# Strand and helix: a minibinder for a Pyxidicoccus response regulator

The target, a response regulator from Pyxidicoccus (possibly one domain of it): MDRILIVDDEVQVCRSLGRLFRREGFAVETAEGGPEALLVLDTFRPDVVLTDFRMPRMNGAQLLAEVRRRLPRTLRIILSGYSDLVSVMAPLQDGEISRFICKPWDNDTLAPAIRAMLTPSDARAARKASTPTGERS

The starting 64-residue minibinder: SYFKDLRAVYYVENKGKKYKIEVYDNGIVVYDEDGDESPIPFTAKRSKKEIREILLLIINYLLQ

Predicted complex (target, then binder):
């Protein structure tokens, strides 16, 4: 069973996404902020963390950096408005954030899409290392 | 494996760094010179206008 931690400071978003992912057969935990999410990680080992970006005290990128340190194989996803994309491009480029998903989402496709994204983070690096890369000079 | 149906490829160069942007029906992927990916999937259908707006945000970021 795929395991998801949903993090958003708006309790109604946590409830709505929680129902959506539970309906799709995920084991779900929720947290209403970054510090609360880190406490949940002590007892719940998610396959994916799905977090909003703009949260008090600890933003989603700060949270996902700590998730990467503790759980390096966990998929780390920001779900936010595309106006936040510029703010998270650097951590997205350096791998602290695995994916950025723009709001809005479709209730029927979000969980299947995230399930499809659950691949080892190392697989692309291994494929790239075996492919010739000398076409650019 | 998530990204399907490549629609466009863009190349951006700024300050000696080169990037490739692949636009798919279901998202955008940015590659740096080392081939490291920055994936931006879409989970809801988006209009061509919305995709262009997101693409311009990415291009403007890379050109700063």
């Amino acid at each position: 069973m795929d395991r998801i931690l949903i993090v958003d400071d708006e309790v109604q978003v946590c409830r709505s996404l929680g129902r959506l992912f539970r309906r799709e057969g995920f084991a779900v935990e929720t947290a209403e902020g970054g510090p609360e999410a880190l406490l949940v990680l002590d007892t719940f080992r998610p396959d994916v963390v799905l977090t909003d970006f703009r949260m008090p005290r600890m933003n989603g990128a700060q949270l996902l950096a700590e998730v990467r340190r503790r759980l390096p194989r966990t998929l780390r996803i920001i779900l936010s408005g595309y106006s936040d994309l510029v703010s998270v491009m650097a951590p997205l480029q350096d791998g602290e954030i695995s994916r950025f998903i723009c709001k809005p989402w479709d209730n029927d496709t979000l969980a299947p899409a995230i399930r499809a994204m659950l691949t080892p983070s190392d697989a692309r690096a291994a494929r790239k290392a075996s492919t010739p890369t000398g076409e650019r000079s | 494996s998530y990204f399907k149906d490549l629609r466009a490829v863009y190349y951006v160069e700024n300050k000696g760094k080169k990037y490739k942007i692949e636009v798919y029906d279901n998202g955008i992927v940015v590659y740096d010179e080392d081939g490291d990916e920055s994936p931006i999937p879409f989970t809801a259908k988006r209009s061509k206008k919305e995709i262009r707006e997101i693409l311009l945000l990415i291009i403007n970021y890379l050109l700063q």

The site centred on a target strand running from Arg99 to Cys102. On one side lay a helical surface bearing Tyr82, Leu85, Val86, Met89, Leu92 and Gln93; on the other lay Thr109, Leu110, Ala113 and Met117. The binder laid its fourth strand along the target's strand, its helix against Tyr82 and Met89, and the connecting loop beside the target's Lys103 to Asp106.

Every structure and binding outcome here was computed, not measured. Each variant was compared with the template, the best design up to that point.

## Strand 4 and its neighbours

The first mutation, Asp32Asn, was predicted to improve binding. It removed a negative charge from the binder's third strand, but neither side chain touched the target consistently, and elsewhere the binder's Tyr61 lost its hydrogen bond to Gln93. The contacts did not explain the gain. This variant became the template.

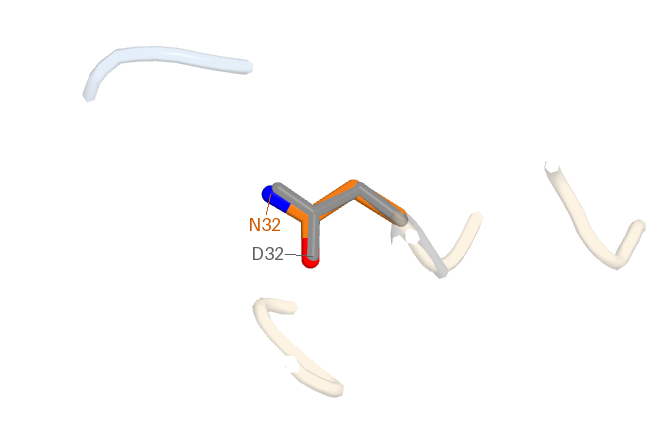
Asp32Asn, with the old side chain in gray and the new in orange; target residues, blue in these close-ups, are too distant to appear here. Only one of the repeated predictions is pictured each time, with dashes for its possible hydrogen bonds; the text follows the consensus of the predictions, so the two can differ.

Tyr2Val, Glu37Ser and Ile40Val together were predicted to impair binding severely. The binder's residue 2 traded target Ala113 for Ala116, while residue 37 only grazed Leu92 in either form. Ile40 had nestled against the target's Leu85, Leu92 and Phe100, but the shorter valine reached only Leu85. Poorer filling of that hydrophobic patch was a plausible cause, though not separable from the other mutations.

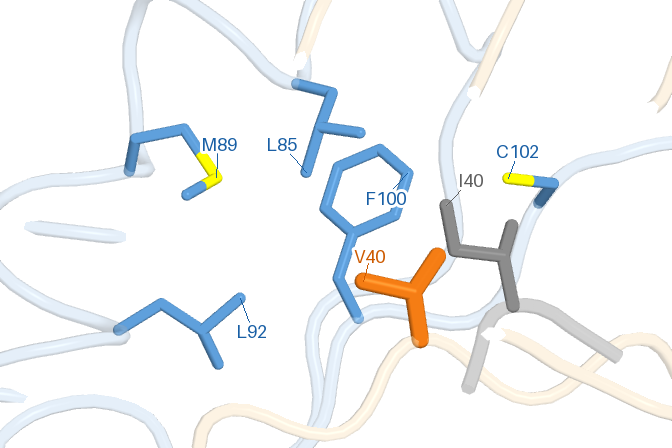
Ile40Val among target residues Leu85, Met89, Leu92 and Phe100.

Pro41Ile, in strand 4, was predicted to stabilize the complex greatly. Isoleucine kept proline's packing against the target's Arg99, Ile101 and Met117 and added backbone hydrogen bonds with Phe100 and Cys102. Proline lacks an amide hydrogen and restricts the backbone, so replacing it probably let the strands pair more fully. Nearby, the binder's Thr43 left Ile101 and bonded to the backbone of Asp106, and Ala44 met Pro104. Ile41 was carried forward.

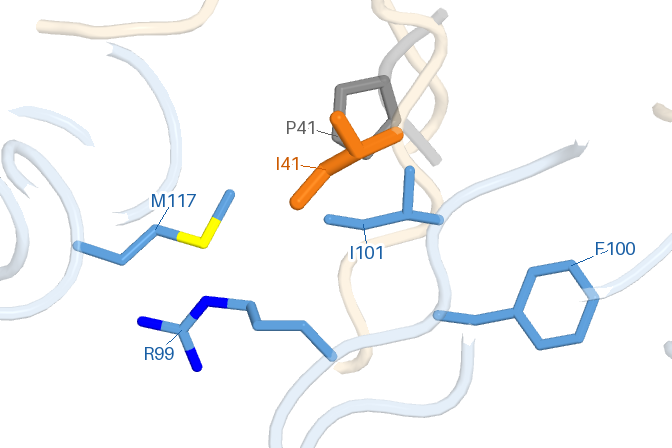
Pro41Ile beside the target's Arg99, Phe100, Ile101 and Met117.

Combining Asp36Trp, Ser38Lys and Ile54Val was predicted to destabilize the complex sharply. The tryptophan merely brushed the target's Gln93, Lys38 added Gln93 to serine's contact with Leu92, and Val54 stayed on Tyr82. The binder's Tyr61 even regained its bond to Gln93, so the contacts offered no clear reason for the loss.

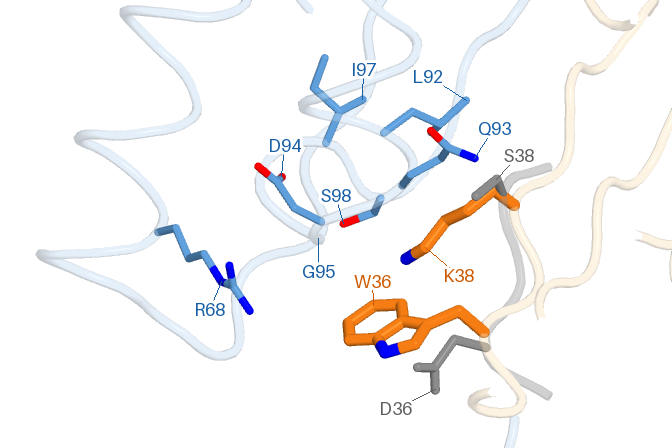
Ser38Lys and Asp36Trp near the target's Leu92, Gln93 and Asp94.

With Glu22Met, Pro39Tyr and Ile40Val, predicted binding was heavily impaired. The binder's residue 22 stayed clear of the target, but the pose moved. Tyr39 went to the target's Met89, Leu92 and Gln93, while Val40 took over Pro39's packing on Arg99 and backbone bond to Phe100. Ile41 shifted onto Leu85 and lost its own backbone bond to Phe100. The strand seemed to have slipped out of register, which a new salt bridge from the binder's Glu37 to Arg99 apparently could not offset.

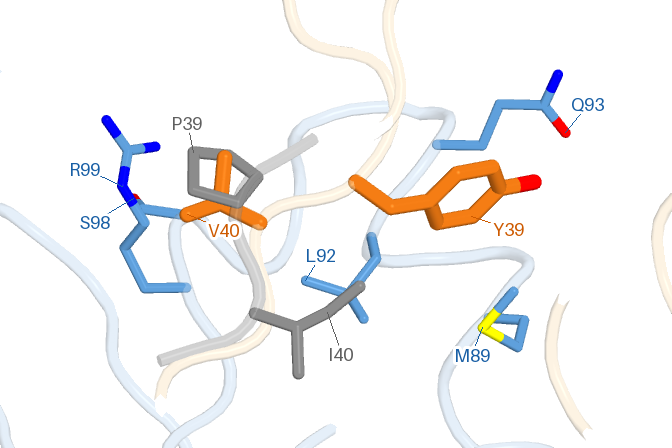
Pro39Tyr and Ile40Val near the target's Met89, Leu92, Gln93 and Arg99, with the old binder laid onto the new pose.

Asp36Glu left predicted binding essentially unchanged. The longer acid reached the target's Arg127, where aspartate had no regular partner, while the binder's Ala44 lost touch with Pro104. The template kept Asp36.

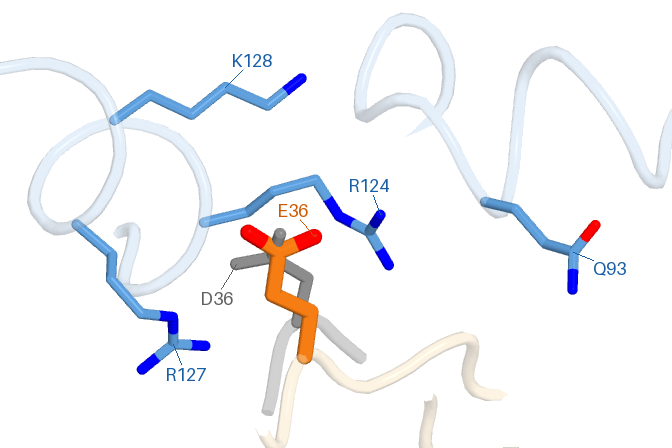
Asp36Glu with target residues Gln93, Arg124, Arg127 and Lys128.

Ser38Val was predicted neither to improve nor to impair binding. Valine lay against the target's Gln93 as well as Leu92, and the binder's Asn32 formed hydrogen bonds with Gln93. However, Ile40 lost Leu92, so the changes may have cancelled. Serine stayed.

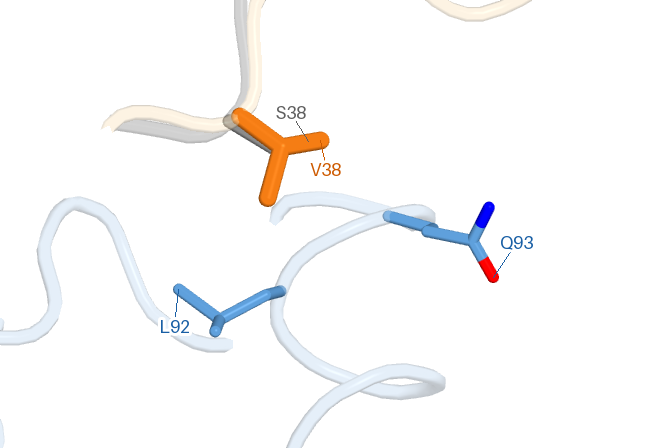
Ser38Val next to the target's Leu92 and Gln93.

## The helix and the strand's flanks

Glu53Leu, in the binder's helix, made little difference to the predicted stability of the complex. Glutamate had hydrogen-bonded to the target's Tyr82, whereas leucine found no lasting contact. That bond appeared dispensable, perhaps because water competes well for polar groups at an interface's edge. The mutation was not kept.

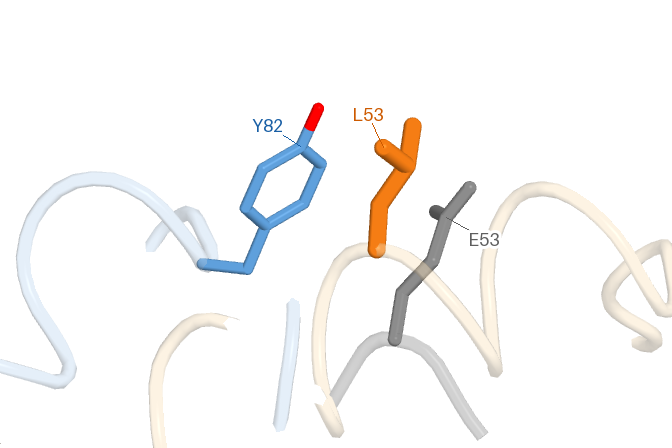
Glu53Leu beside the target's Tyr82.

The variant carrying Lys20Phe, Asp36Glu and Tyr61Ala was predicted to impair binding. Neither binder residue 20 nor 36 held a target contact. Ala61 still touched Met89 but lacked tyrosine's hydrogen bond to the backbone of Ala90. The binder's Val30 and Ile40 gained contact with Met89, while Leu57 lost Val86. Removing the large ring may have loosened the helix's fit, although Lys20Phe could also have contributed.

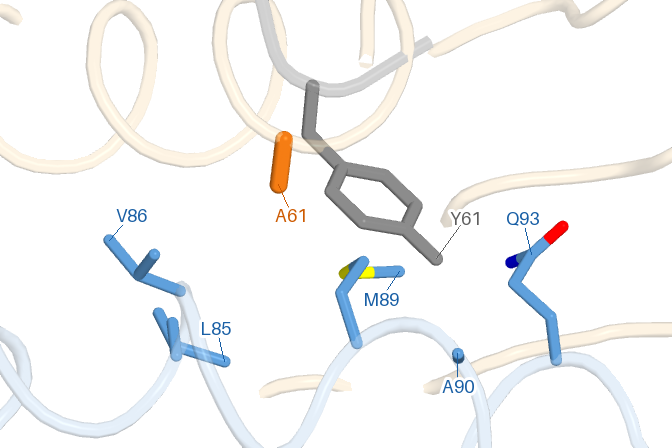
Tyr61Ala facing the target's Val86, Met89, Ala90 and Gln93.

Glu37Arg had no appreciable effect on predicted binding and was dropped. Glutamate had no steady partner in the template, and arginine brought a positive charge close to the target's Arg99. Any repulsion seemed mild, as might be expected for flexible side chains near solvent.

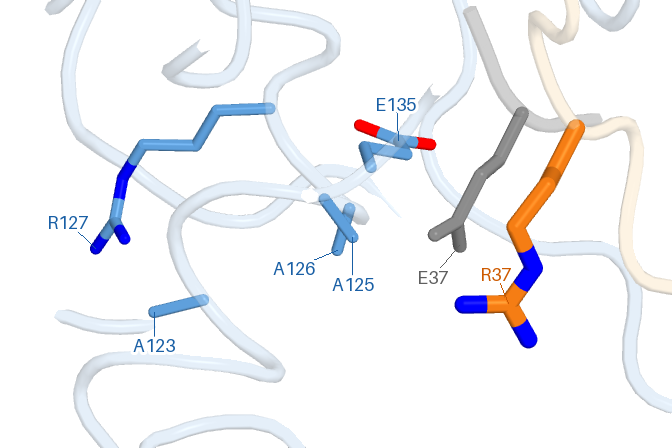
Glu37Arg with target residues Ala123, Ala126, Arg127 and Glu135.

Ile54Val, now on its own, left the complex about as stable in the prediction. The smaller helix residue still rested on the target's Tyr82, and Ile54 was retained. This suggested that the earlier large loss with Asp36Trp and Ser38Lys came from one or both of those mutations, or from the combination.

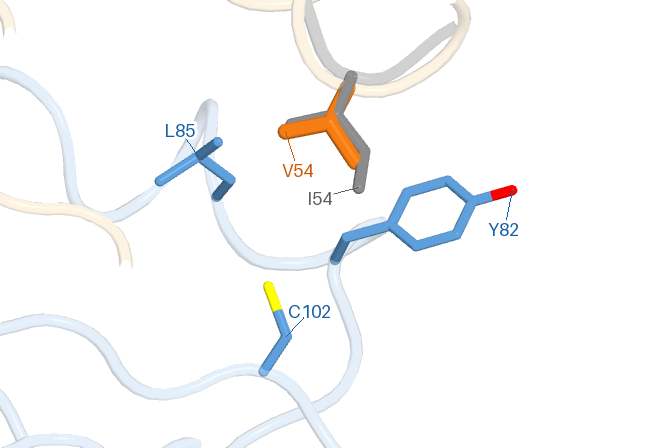
Ile54Val near the target's Tyr82, Leu85 and Cys102.

Together, Tyr31Ile, Asp36Glu and Pro39Arg were predicted to stabilize the complex. The binder's residue 31 had no steady contact in either form, and Glu36 just skimmed the target's Gln93. Arg39 preserved proline's packing on Arg99 and backbone bond to Phe100, despite lying near the like charges of Arg99 and Arg124. Removing another proline may have suited the strand, but no new bond showed this, and Tyr31Ile could have acted through the fold. All three mutations entered the template.

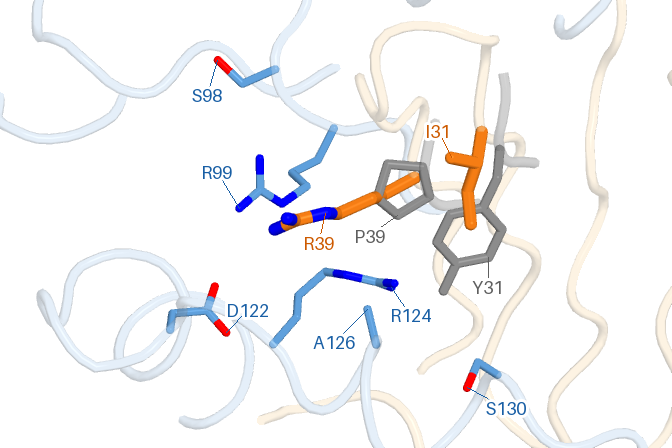
Pro39Arg and Tyr31Ile with the target's Arg99, Asp122 and Arg124.

## The outer surface, the loop and the hydrophobic contacts

Leu6His, Tyr11Ala and Arg39His left predicted binding much as it was. Binder positions 6 and 11 made no regular target contact. His39 kept the backbone pairing with Phe100 and replaced the like-charge encounter with a hydrogen bond to Arg99. Arginine thus did not seem essential at 39, though the template stayed as it was.

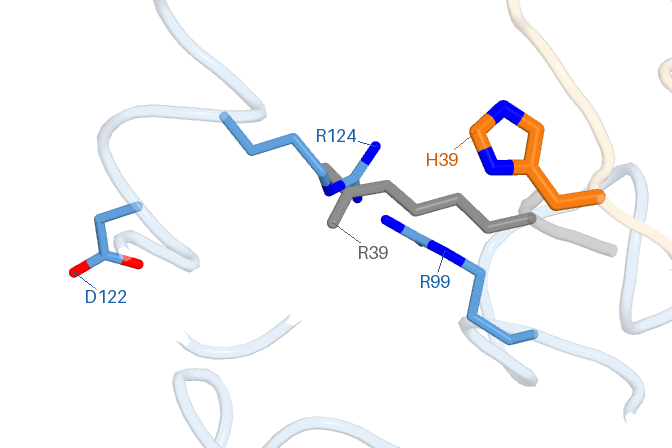
Arg39His beside the target's Arg99, Asp122 and Arg124.

For Arg7Tyr, in the binder's first strand, the prediction was no real change in binding. Neither residue engaged the target persistently, so exchanging a charge for a ring probably had little to act on. Arg7 remained.

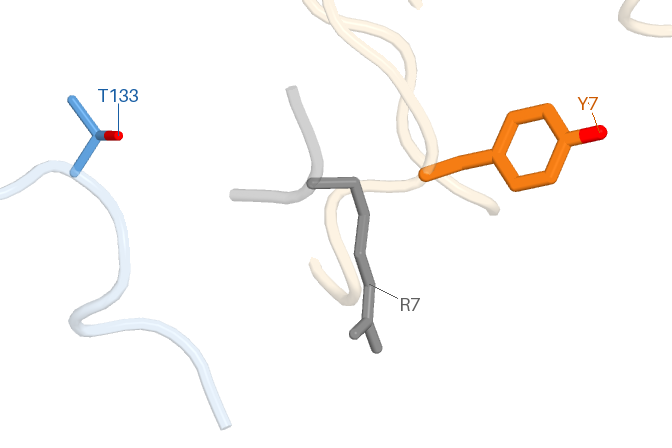
Arg7Tyr with the target's Thr133.

Ile58Leu was predicted to be neutral for the stability of the complex. Leucine kept the helix's contact with the target's Leu85 and extended it to Met89, while the binder's Tyr61 bonded to Gln93. Either isomer appeared to cover this hydrophobic surface adequately, and isoleucine was retained.

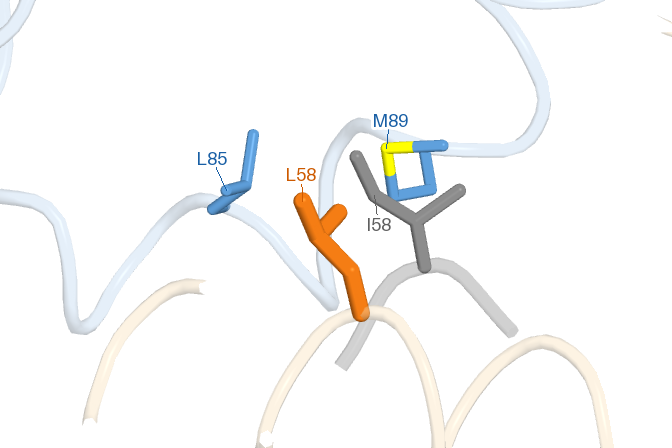
Ile58Leu against the target's Leu85 and Met89.

A variant with Leu6Lys, Lys20Tyr and Ala44Leu roughly matched the template in predicted binding and was set aside. Binder residues 6 and 20 remained out of steady contact. In the loop, Ala44 had touched the target's Trp105, whereas leucine lay on Pro104 and Asp106, apparently exchanging one modest contact for another.

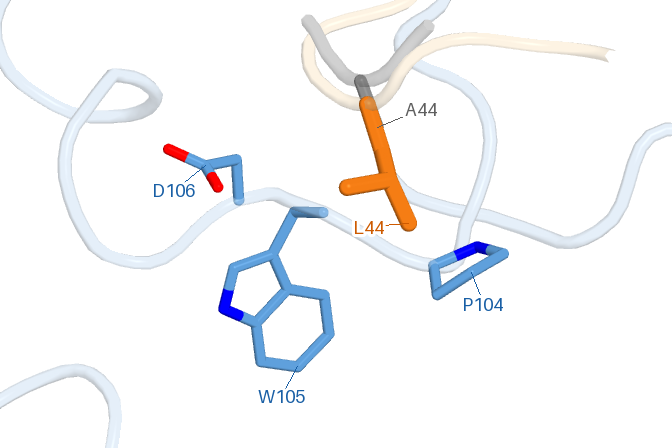
Ala44Leu near the target's Pro104, Trp105 and Asp106.

Ile41Leu barely altered predicted binding, so isoleucine stayed. Leucine reproduced both the packing on the target's Arg99, Ile101 and Met117 and the backbone bonds with Phe100 and Cys102. This supported the idea that position 41 needed a hydrophobic residue with a free backbone NH more than one particular branching pattern.

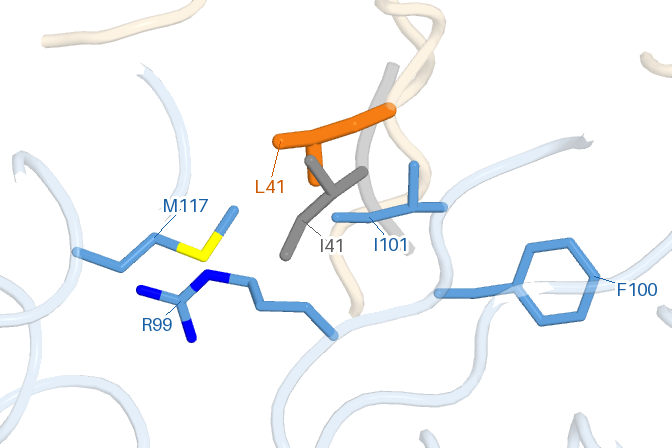
Ile41Leu alongside the target's Arg99, Phe100, Ile101 and Met117.

Lys20Thr, Thr43Asn and Leu57Glu were jointly predicted to destabilize the complex. The binder's residue 20 again had no steady partner. Asn43 still hydrogen-bonded to the target's Asp106 and Thr109, though no longer through its own backbone to Thr109, and added Trp105 to its contact with Leu110. Glu57 kept Tyr82 but lost Val86, and the binder's Glu50 also left Tyr82. A charge on this hydrophobic face was a plausible, though unisolated, cause. None of the mutations was kept.

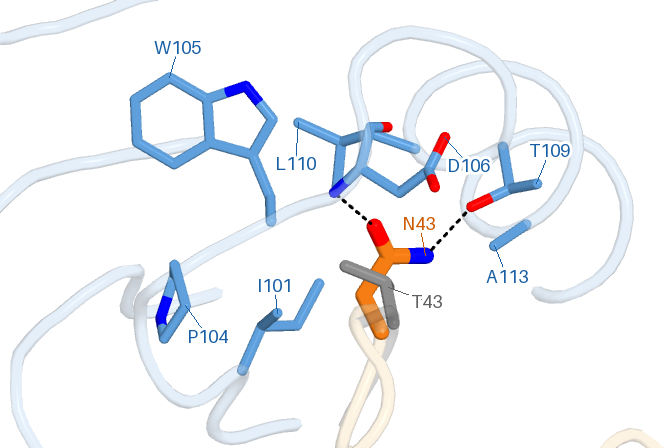
Thr43Asn among the target's Trp105, Asp106, Thr109 and Leu110.

## The whole interface

The best design carried Tyr31Ile, Asp32Asn, Asp36Glu, Pro39Arg and Pro41Ile. Its interface was modelled with confidence, and it was predicted to bind far better than the starting design.

Its sequence: SYFKDLRAVYYVENKGKKYKIEVYDNGIVVINEDGEESRIIFTAKRSKKEIREILLLIINYLLQ

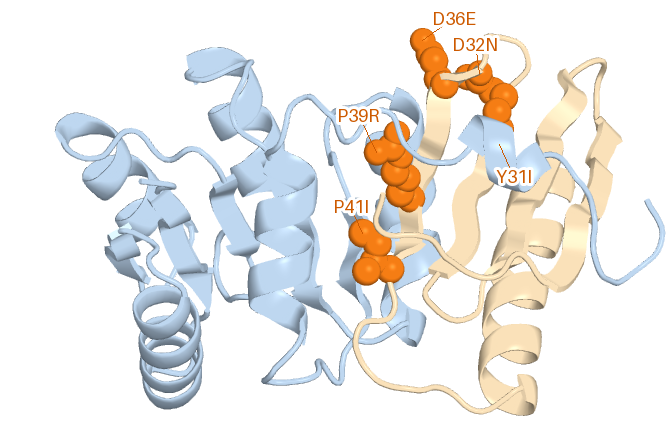
The final complex, with the target in pale blue, the binder in pale orange and side chains that differ from the start as orange spheres.

For this target, the predictions favored a strand paired in register with Phe100 and Cys102. The clearest preference was for isoleucine or leucine at binder position 41, in place of proline. Position 40 was best left as isoleucine, filling the patch formed by the target's Leu85, Leu92 and Phe100, while 39 accepted arginine or histidine. In the binder's loop, Thr43 and Arg46 supplied hydrogen bonds to the target's backbone.

On the binder's helix, the predictions favored hydrophobic side chains facing the target's Tyr82, Leu85, Val86 and Met89: isoleucine or valine at 54, leucine at 57, isoleucine or leucine at 58, and tyrosine at 61. Extra contacts at the rim brought little on their own.

The mutations to avoid were less certain, since each came with others. Ile40Val appeared in two variants with much weaker predicted binding, and Tyr2Val, Pro39Tyr, Asp36Trp with Ser38Lys, Thr43Asn with Leu57Glu, and Tyr61Ala all accompanied predicted losses.